# Tuning a helical minibinder against a Neptunomonas glyoxalase

The starting design was an 87-residue helical minibinder that lay against its target, a glyoxalase from Neptunomonas, mainly through its fourth helix. All structures and binding outcomes here were computed, and none was measured.

Target sequence: MSKKVSPIPRGYRTVTPVIVVRGIQDAVEFYRGCFGAEPSQQVLSPDGLTVVAATLKIGNSFVRVMEESLENKILSPSALGGAAASLHLYINDIDTFWQQALDCGARPITALQDTYWGERHGIVVDPFGHHWSMASKIENLSKDELASRAKEAFAC

Starting binder: GREMTFEELRELRRRNREAYREALARYVSFLDLDEEFEEIRRQLESGELSLEEYRELYAFLTDMAVDYWKLARKHGLGRNGRRVRRR

Here is the predicted structure of the unmutated complex.
């Protein structure tokens, strides 16, 4: 008798990001060294010689990484000239994490700063062109406090 | 030595990838990747670059960003990255 199969593997969430890169072995090493990612699985090409996909754990979450394949229309930011989505990270020690990302060559899009919505927040783009929005919650705001701050910020 | 521009590095890479890697390792501290990415974005917005030309330049700059990260890690260069000032 075969083992029972769980349709959602343990530790995964229904929404699990898949990002596409050009140069997956370099990307896995970058995320491991710079974002504290823990590689767990990889998929090899049919000839067994190249990595075509990998799974990374960042904190309590999984992200899957795929090598671009222009033939199969699996396009990286390099092929598209940008990325349309950000992956959002909640980080305990965001100042340390932020500085390490910059040290590794990520470029700030939004400088790390305290925001009106009670988070310390910033956005970087990594060397592979993916956007990473990063935050640490620093205030517990009521709905009324948040609404008041939003009106002031937007001059509504 | 004289610093190399991004255009000179791009041309060198096209001709000889090994020489490009050596040049990048020597001159990476004079490069400002942030400014180069911003420049091609401005050129796309102004119509100076077509979308196809922009994508080619973007691909080159992302390749260079990865190359820089690999060189910095391999040689123990600063984690801060270095920028080359542009005019």
């Amino acid at each position: 008798m075969s083992k029972k199969v769980s349709p959602i593997p343990r530790g995964y969430r229904t929404v699990t990001p898949v990002i596409v890169v050009r140069g997956i072995q370099d990307a896995v090493e970058f995320y491991r060294g710079c974002f504290g990612a823990e590689p767990s699985q990889q998929v090899l090409s049919p000839d067994g010689l190249t990595v075509v996909a990998a799974t990374l754990k960042i904190g309590n979450s999984f992200v899957r990484v795929m090598e671009e394949s222009l033939e199969n229309k699996i396009l990286s930011p390099s092929a598209l000239g940008g990325a349309a989505a950000s992956l959002h990270l909640y980080i305990n020690d965001i100042d340390t994490f932020w500085q390490q990302a910059l040290d590794c060559g990520a470029r700030p899009i939004t400088a790390l700063q305290d925001t009106y919505w009670g988070e310390r927040h910033g956005i970087v783009v990594d060397p592979f062109g993916h956007h990473w929005s990063m935050a640490s919650k620093i205030e517990n705001l009521s709905k009324d406090e948040l609404a008041s701050r939003a009106k002031e910020a937007f001059a509504c | 030595g004289r610093e190399m521009t991004f255009e000179e590095l791009r041309e060198l890479r096209r001709r000889n990838r090994e020489a490009y890697r050596e040049a990048l390792a020597r001159y990476v501290s004079f490069l400002d990747l942030d400014e180069e990415f911003e420049e091609i974005r401005r050129q796309l917005e102004s119509g100076e670059l077509s979308l196809e030309e922009y994508r080619e330049l973007y691909a080159f700059l992302t390749d260079m960003a990865v190359d820089y990260w690999k060189l910095a890690r391999k040689h123990g260069l600063g984690r801060n990255g270095r920028r080359v000032r542009r005019r």

The binder's fourth helix ran from the target's Ser78, Leu80 and Gly81, past Pro127 and Phe128, to the acidic Asp26 and Glu29. The following binder loop reached target Asp103, and the third helix met target Arg107. Each mutant was made from, and compared with, the best design so far, called the parent.

## The middle of helix 4 and the start of helix 3

The first mutant carried T62L, in the middle of the fourth helix, where Thr62 had hydrogen-bonded to target Ser78. Predicted binding improved, and the mutant became the parent. Leu62 lay against the target's Pro77, Ser78, Phe128 and Gly129. Covering this largely nonpolar patch probably outweighed losing both the threonine's hydrogen bond and another from binder Tyr54 to target Gly81.

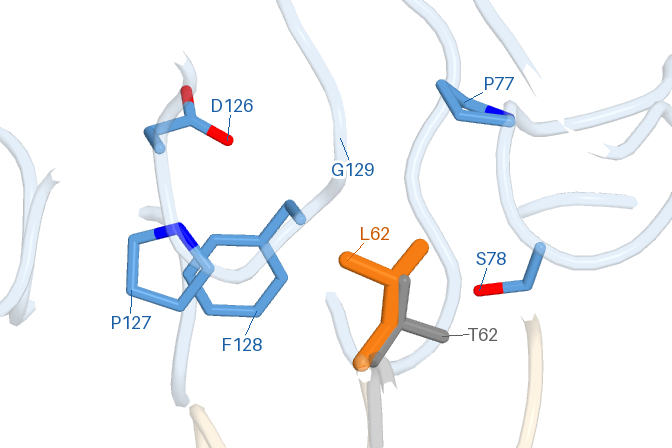
T62L, with the old side chain in gray, the new one in orange, and target residues including Pro77, Ser78, Phe128 and Gly129 in blue. Only one of the repeated predictions is pictured each time, with dashes for its possible hydrogen bonds; the text goes by what most predictions agree on, which may be fewer bonds.

L31E replaced a third-helix leucine that had no lasting contact with the target. The substitution improved predicted binding and was carried forward. Glu31 made no stable contact either, but binder Phe30 now touched target Cys104 and Gly105, and binder Arg79 hydrogen-bonded to the backbone of target Leu102. The benefit may have been indirect, through a change in how these residues were seated.

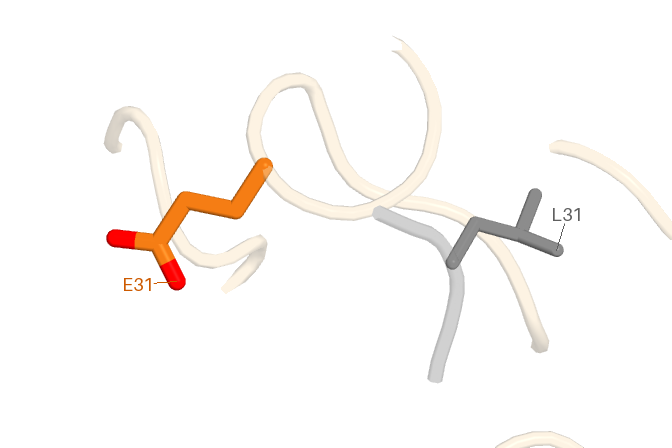
L31E, with the old binder laid onto the new pose and no target residue close enough to draw.

## The loop and the ends of helix 4

R79D reversed the charge of the binder's loop arginine, which had rested against target Leu102 and hydrogen-bonded to the backbone of Leu102 and Ala106. Predicted binding was reduced. Asp79 held no contact, and binder Phe30 lost target Cys104. A short, acidic side chain cannot donate hydrogen bonds to backbone carbonyls as arginine does, which likely explained the loss.

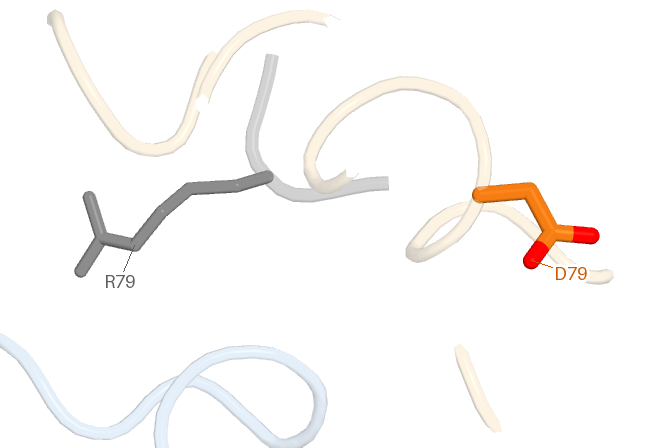
R79D, with the old binder superimposed on the new pose and no target residue near enough to show.

Late in the fourth helix, R73F replaced an arginine that lay against target Glu29. This mutant showed reduced predicted binding. Phe73 only grazed the glutamate, and a neutral ring was presumably a poorer neighbor for a carboxylate than a flexible, positive side chain.

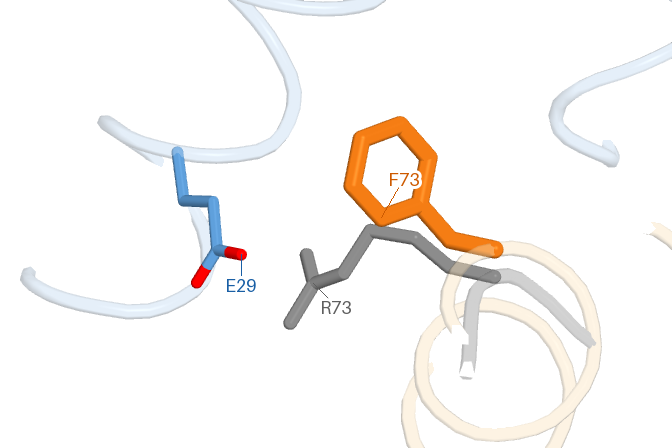
R73F beside target Glu29.

Y54W and H75Y came together, toward opposite ends of the fourth helix. Tyr54 had only brushed target Gly81, and His75 had no regular partner on the target. Together they improved predicted binding, and both entered the parent. Trp54 hydrogen-bonded to the Gly81 backbone, as an indole NH can, while Tyr75 stayed out of contact. Binder Tyr58 lost target Gly82, and binder Leu62 lost target Pro77. The new hydrogen bond was a plausible benefit, but neither substitution could be credited separately.

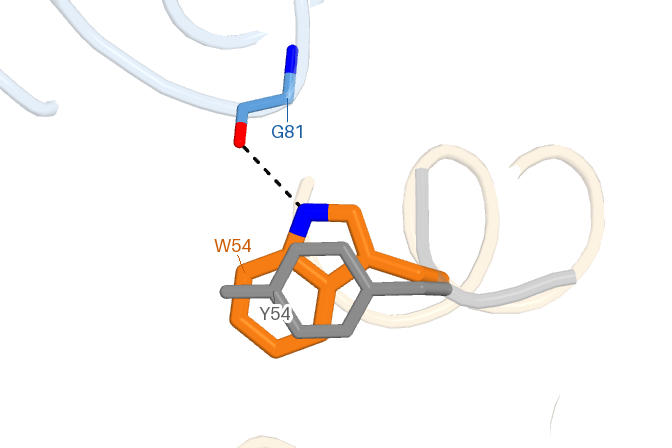
Y54W beside target Gly81.

The next mutant combined A59I and R79L. Ala59, in the fourth helix, had sat against target Ser78, while Arg79 had bonded to the backbone of target Leu102 and Ala106. Predicted binding was greatly reduced, and the binder could not be placed reliably. Isoleucine may have crowded Ser78, and leucine's side chain cannot hydrogen-bond, but their shares of the loss were unknown.

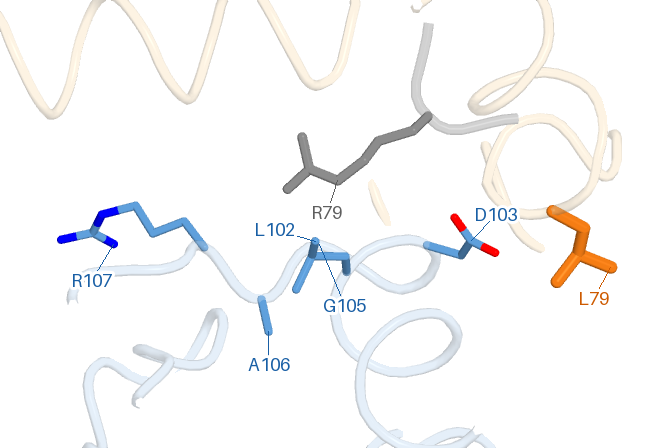
R79L, laid onto the parent's pose, near target Leu102, Asp103, Gly105, Ala106 and Arg107.

## The central patch and the acidic edge

L62V shortened the binder leucine that touched the target's Ser78, Pro127, Phe128 and Gly129. The result was a large reduction in predicted binding. Val62 reached only Phe128, and binder residues Trp54, Ala59 and Trp69 also lost contacts. New ones elsewhere, including a salt bridge from binder Asp63 to target Arg22, did not compensate. Valine, like the original threonine, is short and branches near the backbone, so the patch seemed to need leucine's reach as well as its hydrophobicity.

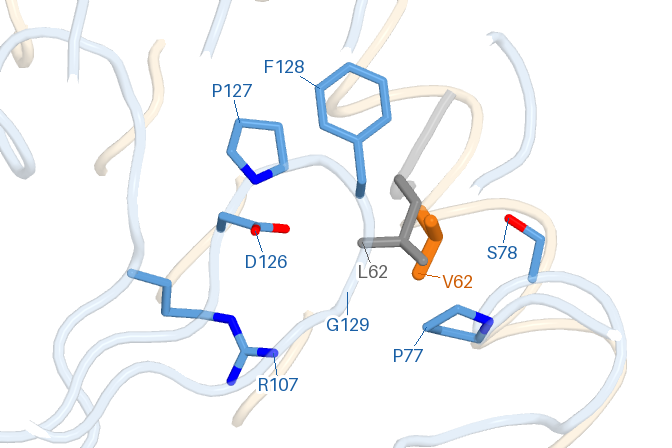
L62V near target Ser78, Pro127, Phe128 and Gly129.

R73K exchanged one basic residue for another where, in this parent, Arg73 formed a salt bridge with target Glu29. Predicted binding was essentially unchanged, and the parent was kept. Lys73 formed the same bridge. Set beside the phenylalanine result, this suggested that positive charge mattered more here than the group carrying it.

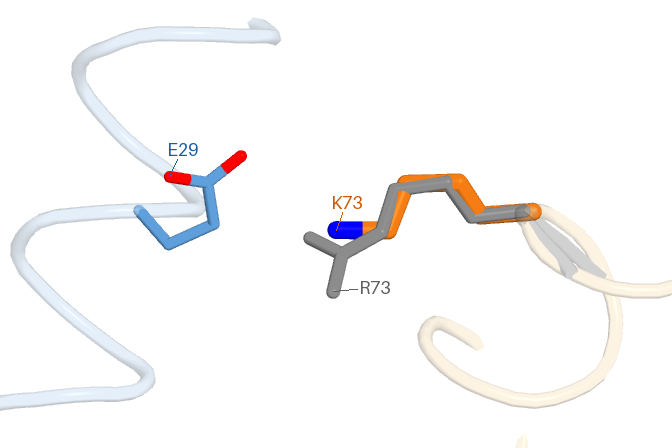
R73K beside target Glu29.

## Outlying positions and the fourth helix

In the binder's second helix, Y27E replaced a tyrosine with no persistent target contact. It left predicted binding about the same and was not adopted. Glu27 also stayed clear of the target, which probably explained why so different a side chain mattered so little.

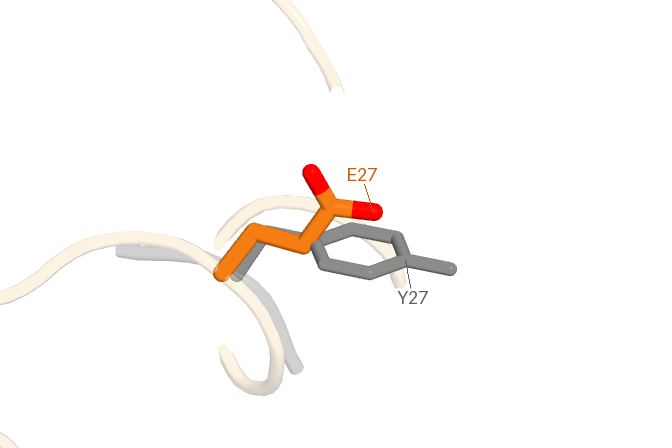
Y27E, with no target residue within drawing range.

R73K was then paired with R83P. Arg73 had bridged to target Glu29, whereas Arg83, in the binder's terminal loop, had no settled contact. No clear change in predicted binding followed. Lys73 kept the salt bridge and Pro83 remained off the interface, so the pair apparently disturbed nothing the interface relied on.

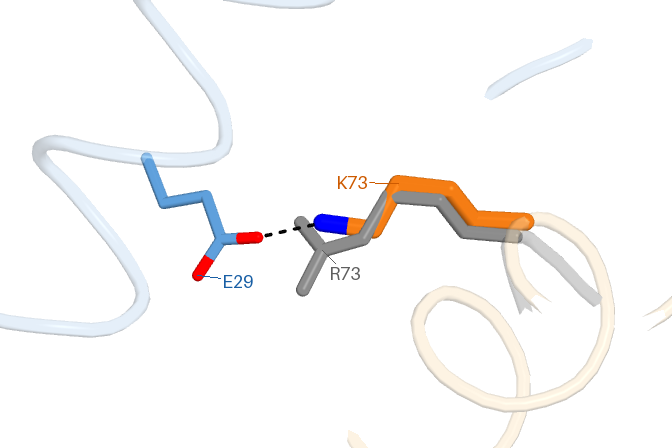
R73K, from the mutant also carrying R83P, with target Glu29.

Another mutant joined W54Y to L62V. Trp54 had hydrogen-bonded to the backbone of target Gly81, and Leu62 had covered the patch around target Phe128. Predicted binding was sharply reduced. Tyr54 made no lasting contact, while Val62 touched the target's Ser78, Phe128 and Gly129 but missed Pro127. Binder Val66 also lost target Asp26 and Pro127. Since L62V alone had caused a large reduction, the cost of W54Y could not be read from this pair.

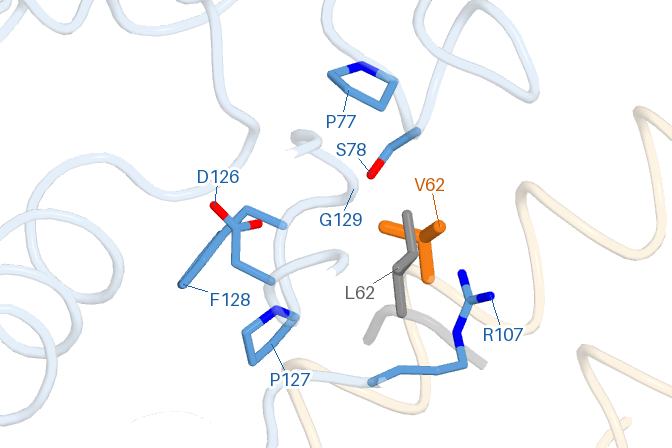
L62V, from the mutant also carrying W54Y, near target Ser78, Pro127, Phe128 and Gly129.

Y27E and R73K were also combined, replacing the binder's noncontacting tyrosine and its arginine partner for target Glu29. Predicted binding was again effectively unchanged. Glu27 found no partner and Lys73 preserved the salt bridge, just as each had done alone.

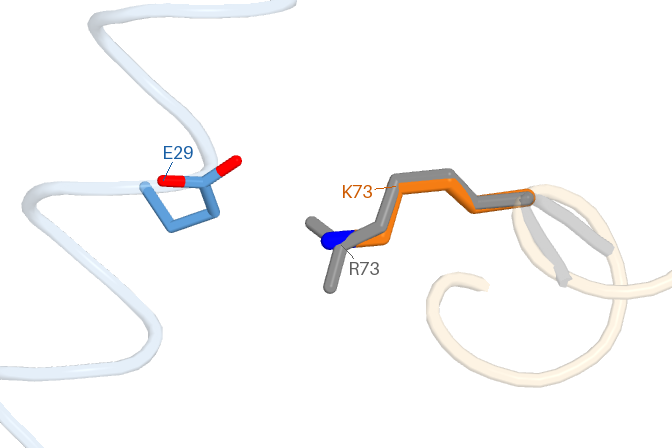
R73K, from the mutant also carrying Y27E, with target Glu29.

## The surface around target Cys104 and the binder's tail

F30E put a charge in place of the binder's third-helix phenylalanine, which had leaned against target Cys104 and Gly105. This reduced predicted binding substantially. Glu30 made no stable contact. The ring had probably shielded a small nonpolar surface, a role poorly suited to a carboxylate that prefers to remain in water.

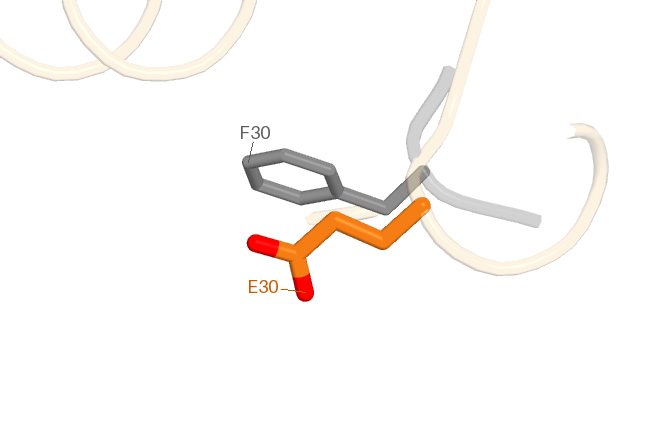
F30E, with the old binder laid onto the new pose and no target residue close enough to appear.

W69L and R79L were introduced together. Trp69, in the fourth helix, had spanned the target's Glu29, Phe30, Cys34 and Cys104, and Arg79 had bonded to the backbone of target Leu102 and Ala106. Predicted binding was heavily reduced, with no dependable placement of the binder. Leucine offers neither tryptophan's broad face nor arginine's hydrogen-bond donors, so either substitution, or both, could have been responsible.

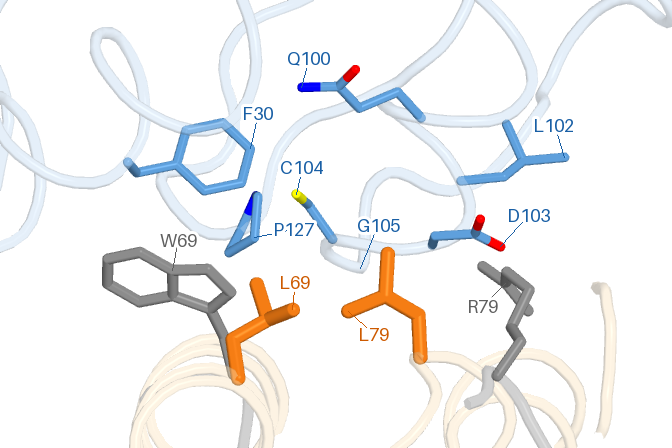
W69L and R79L, laid onto the parent's pose, near target Phe30, Leu102, Cys104 and Pro127.

R83P on its own replaced the tail arginine that had no consistent target contact. Predicted binding stayed much as it was. Pro83 made no contact either, suggesting that this part of the tail tolerated both a lost charge and a stiffer backbone.

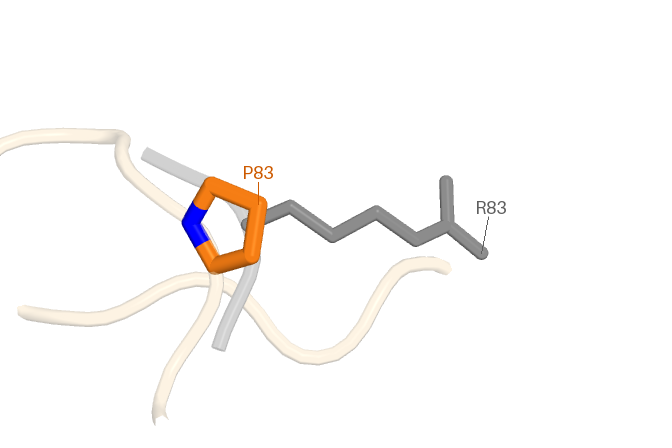
R83P, with no target residue near enough to draw.

R79M placed a long, neutral side chain where the binder's arginine had bonded to the backbone of target Leu102 and Ala106. Predicted binding came out reduced. Met79 lay against the target's Asp103, Cys104 and Gly105 and formed a main-chain hydrogen bond with Asp103. Binder Leu62 regained target Pro77, but binder Phe30 lost target Cys104. The new contacts apparently could not replace arginine's side-chain hydrogen bonds.

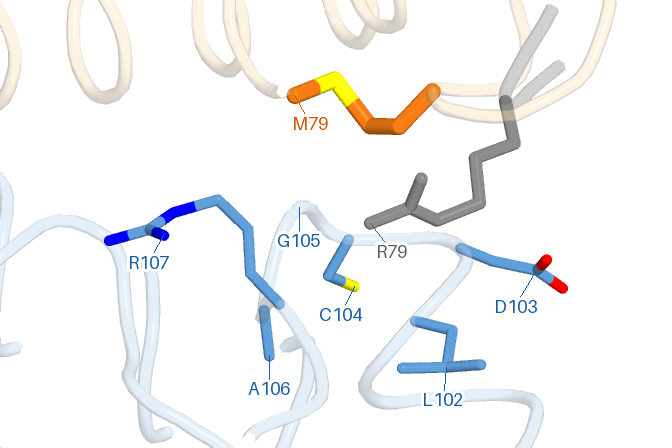
R79M near target Leu102, Asp103, Cys104, Gly105 and Ala106.

R79K kept the positive charge of that same arginine, the partner of target Leu102 and Ala106. The mutant had reduced predicted binding, and Lys79 formed no lasting contact. Unlike position 73, this site seemed to need more than charge. Arginine's longer side chain and flat guanidinium can reach separate backbone carbonyls at once, which would explain why aspartate, methionine and lysine all fell short.

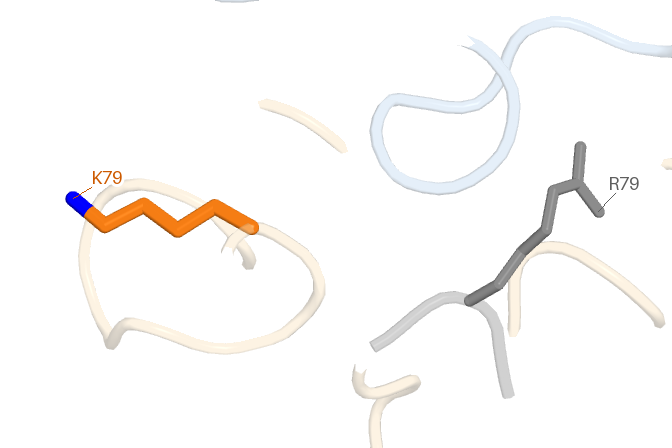
R79K, with the old binder overlaid on the new pose and no target residue close enough to show.

## What this target asks of a binder

The best design carried L31E, Y54W, T62L and H75Y. Its predicted binding was greatly improved over the start, and its interface was modelled with confidence.

Final binder: GREMTFEELRELRRRNREAYREALARYVSFEDLDEEFEEIRRQLESGELSLEEWRELYAFLLDMAVDYWKLARKYGLGRNGRRVRRR

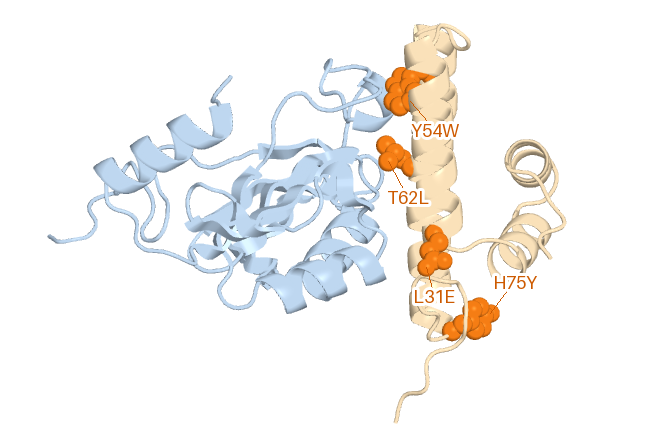
The whole final complex, with the target in pale blue, the binder in pale orange, and side chains that differ from the start as orange spheres.

The predictions favored nonpolar cover from binder Leu62 over the patch around target Phe128, and from binder Phe30 over target Cys104 and Gly105. They favored arginine specifically at binder position 79, facing the backbone of target Leu102 and Ala106, but accepted arginine or lysine at 73, opposite target Glu29. Binder Glu31 helped without a stable contact of its own, while positions 27 and 83 tolerated the substitutions tried.

Support for binder Trp54 at target Gly81, a small residue at 59 against target Ser78, and the broad Trp69 near target Phe30 was less direct, because these were changed only in pairs. The same caution applied to Tyr75. The binder's Val66 contact with target Phe128 and its Lys70 salt bridge to target Asp26 appeared in both the starting and final designs, but neither position was varied.

On the binder, the predictions argued against short, beta-branched residues at 62, an acid at 30, a neutral ring at 73, and giving up the arginine at 79.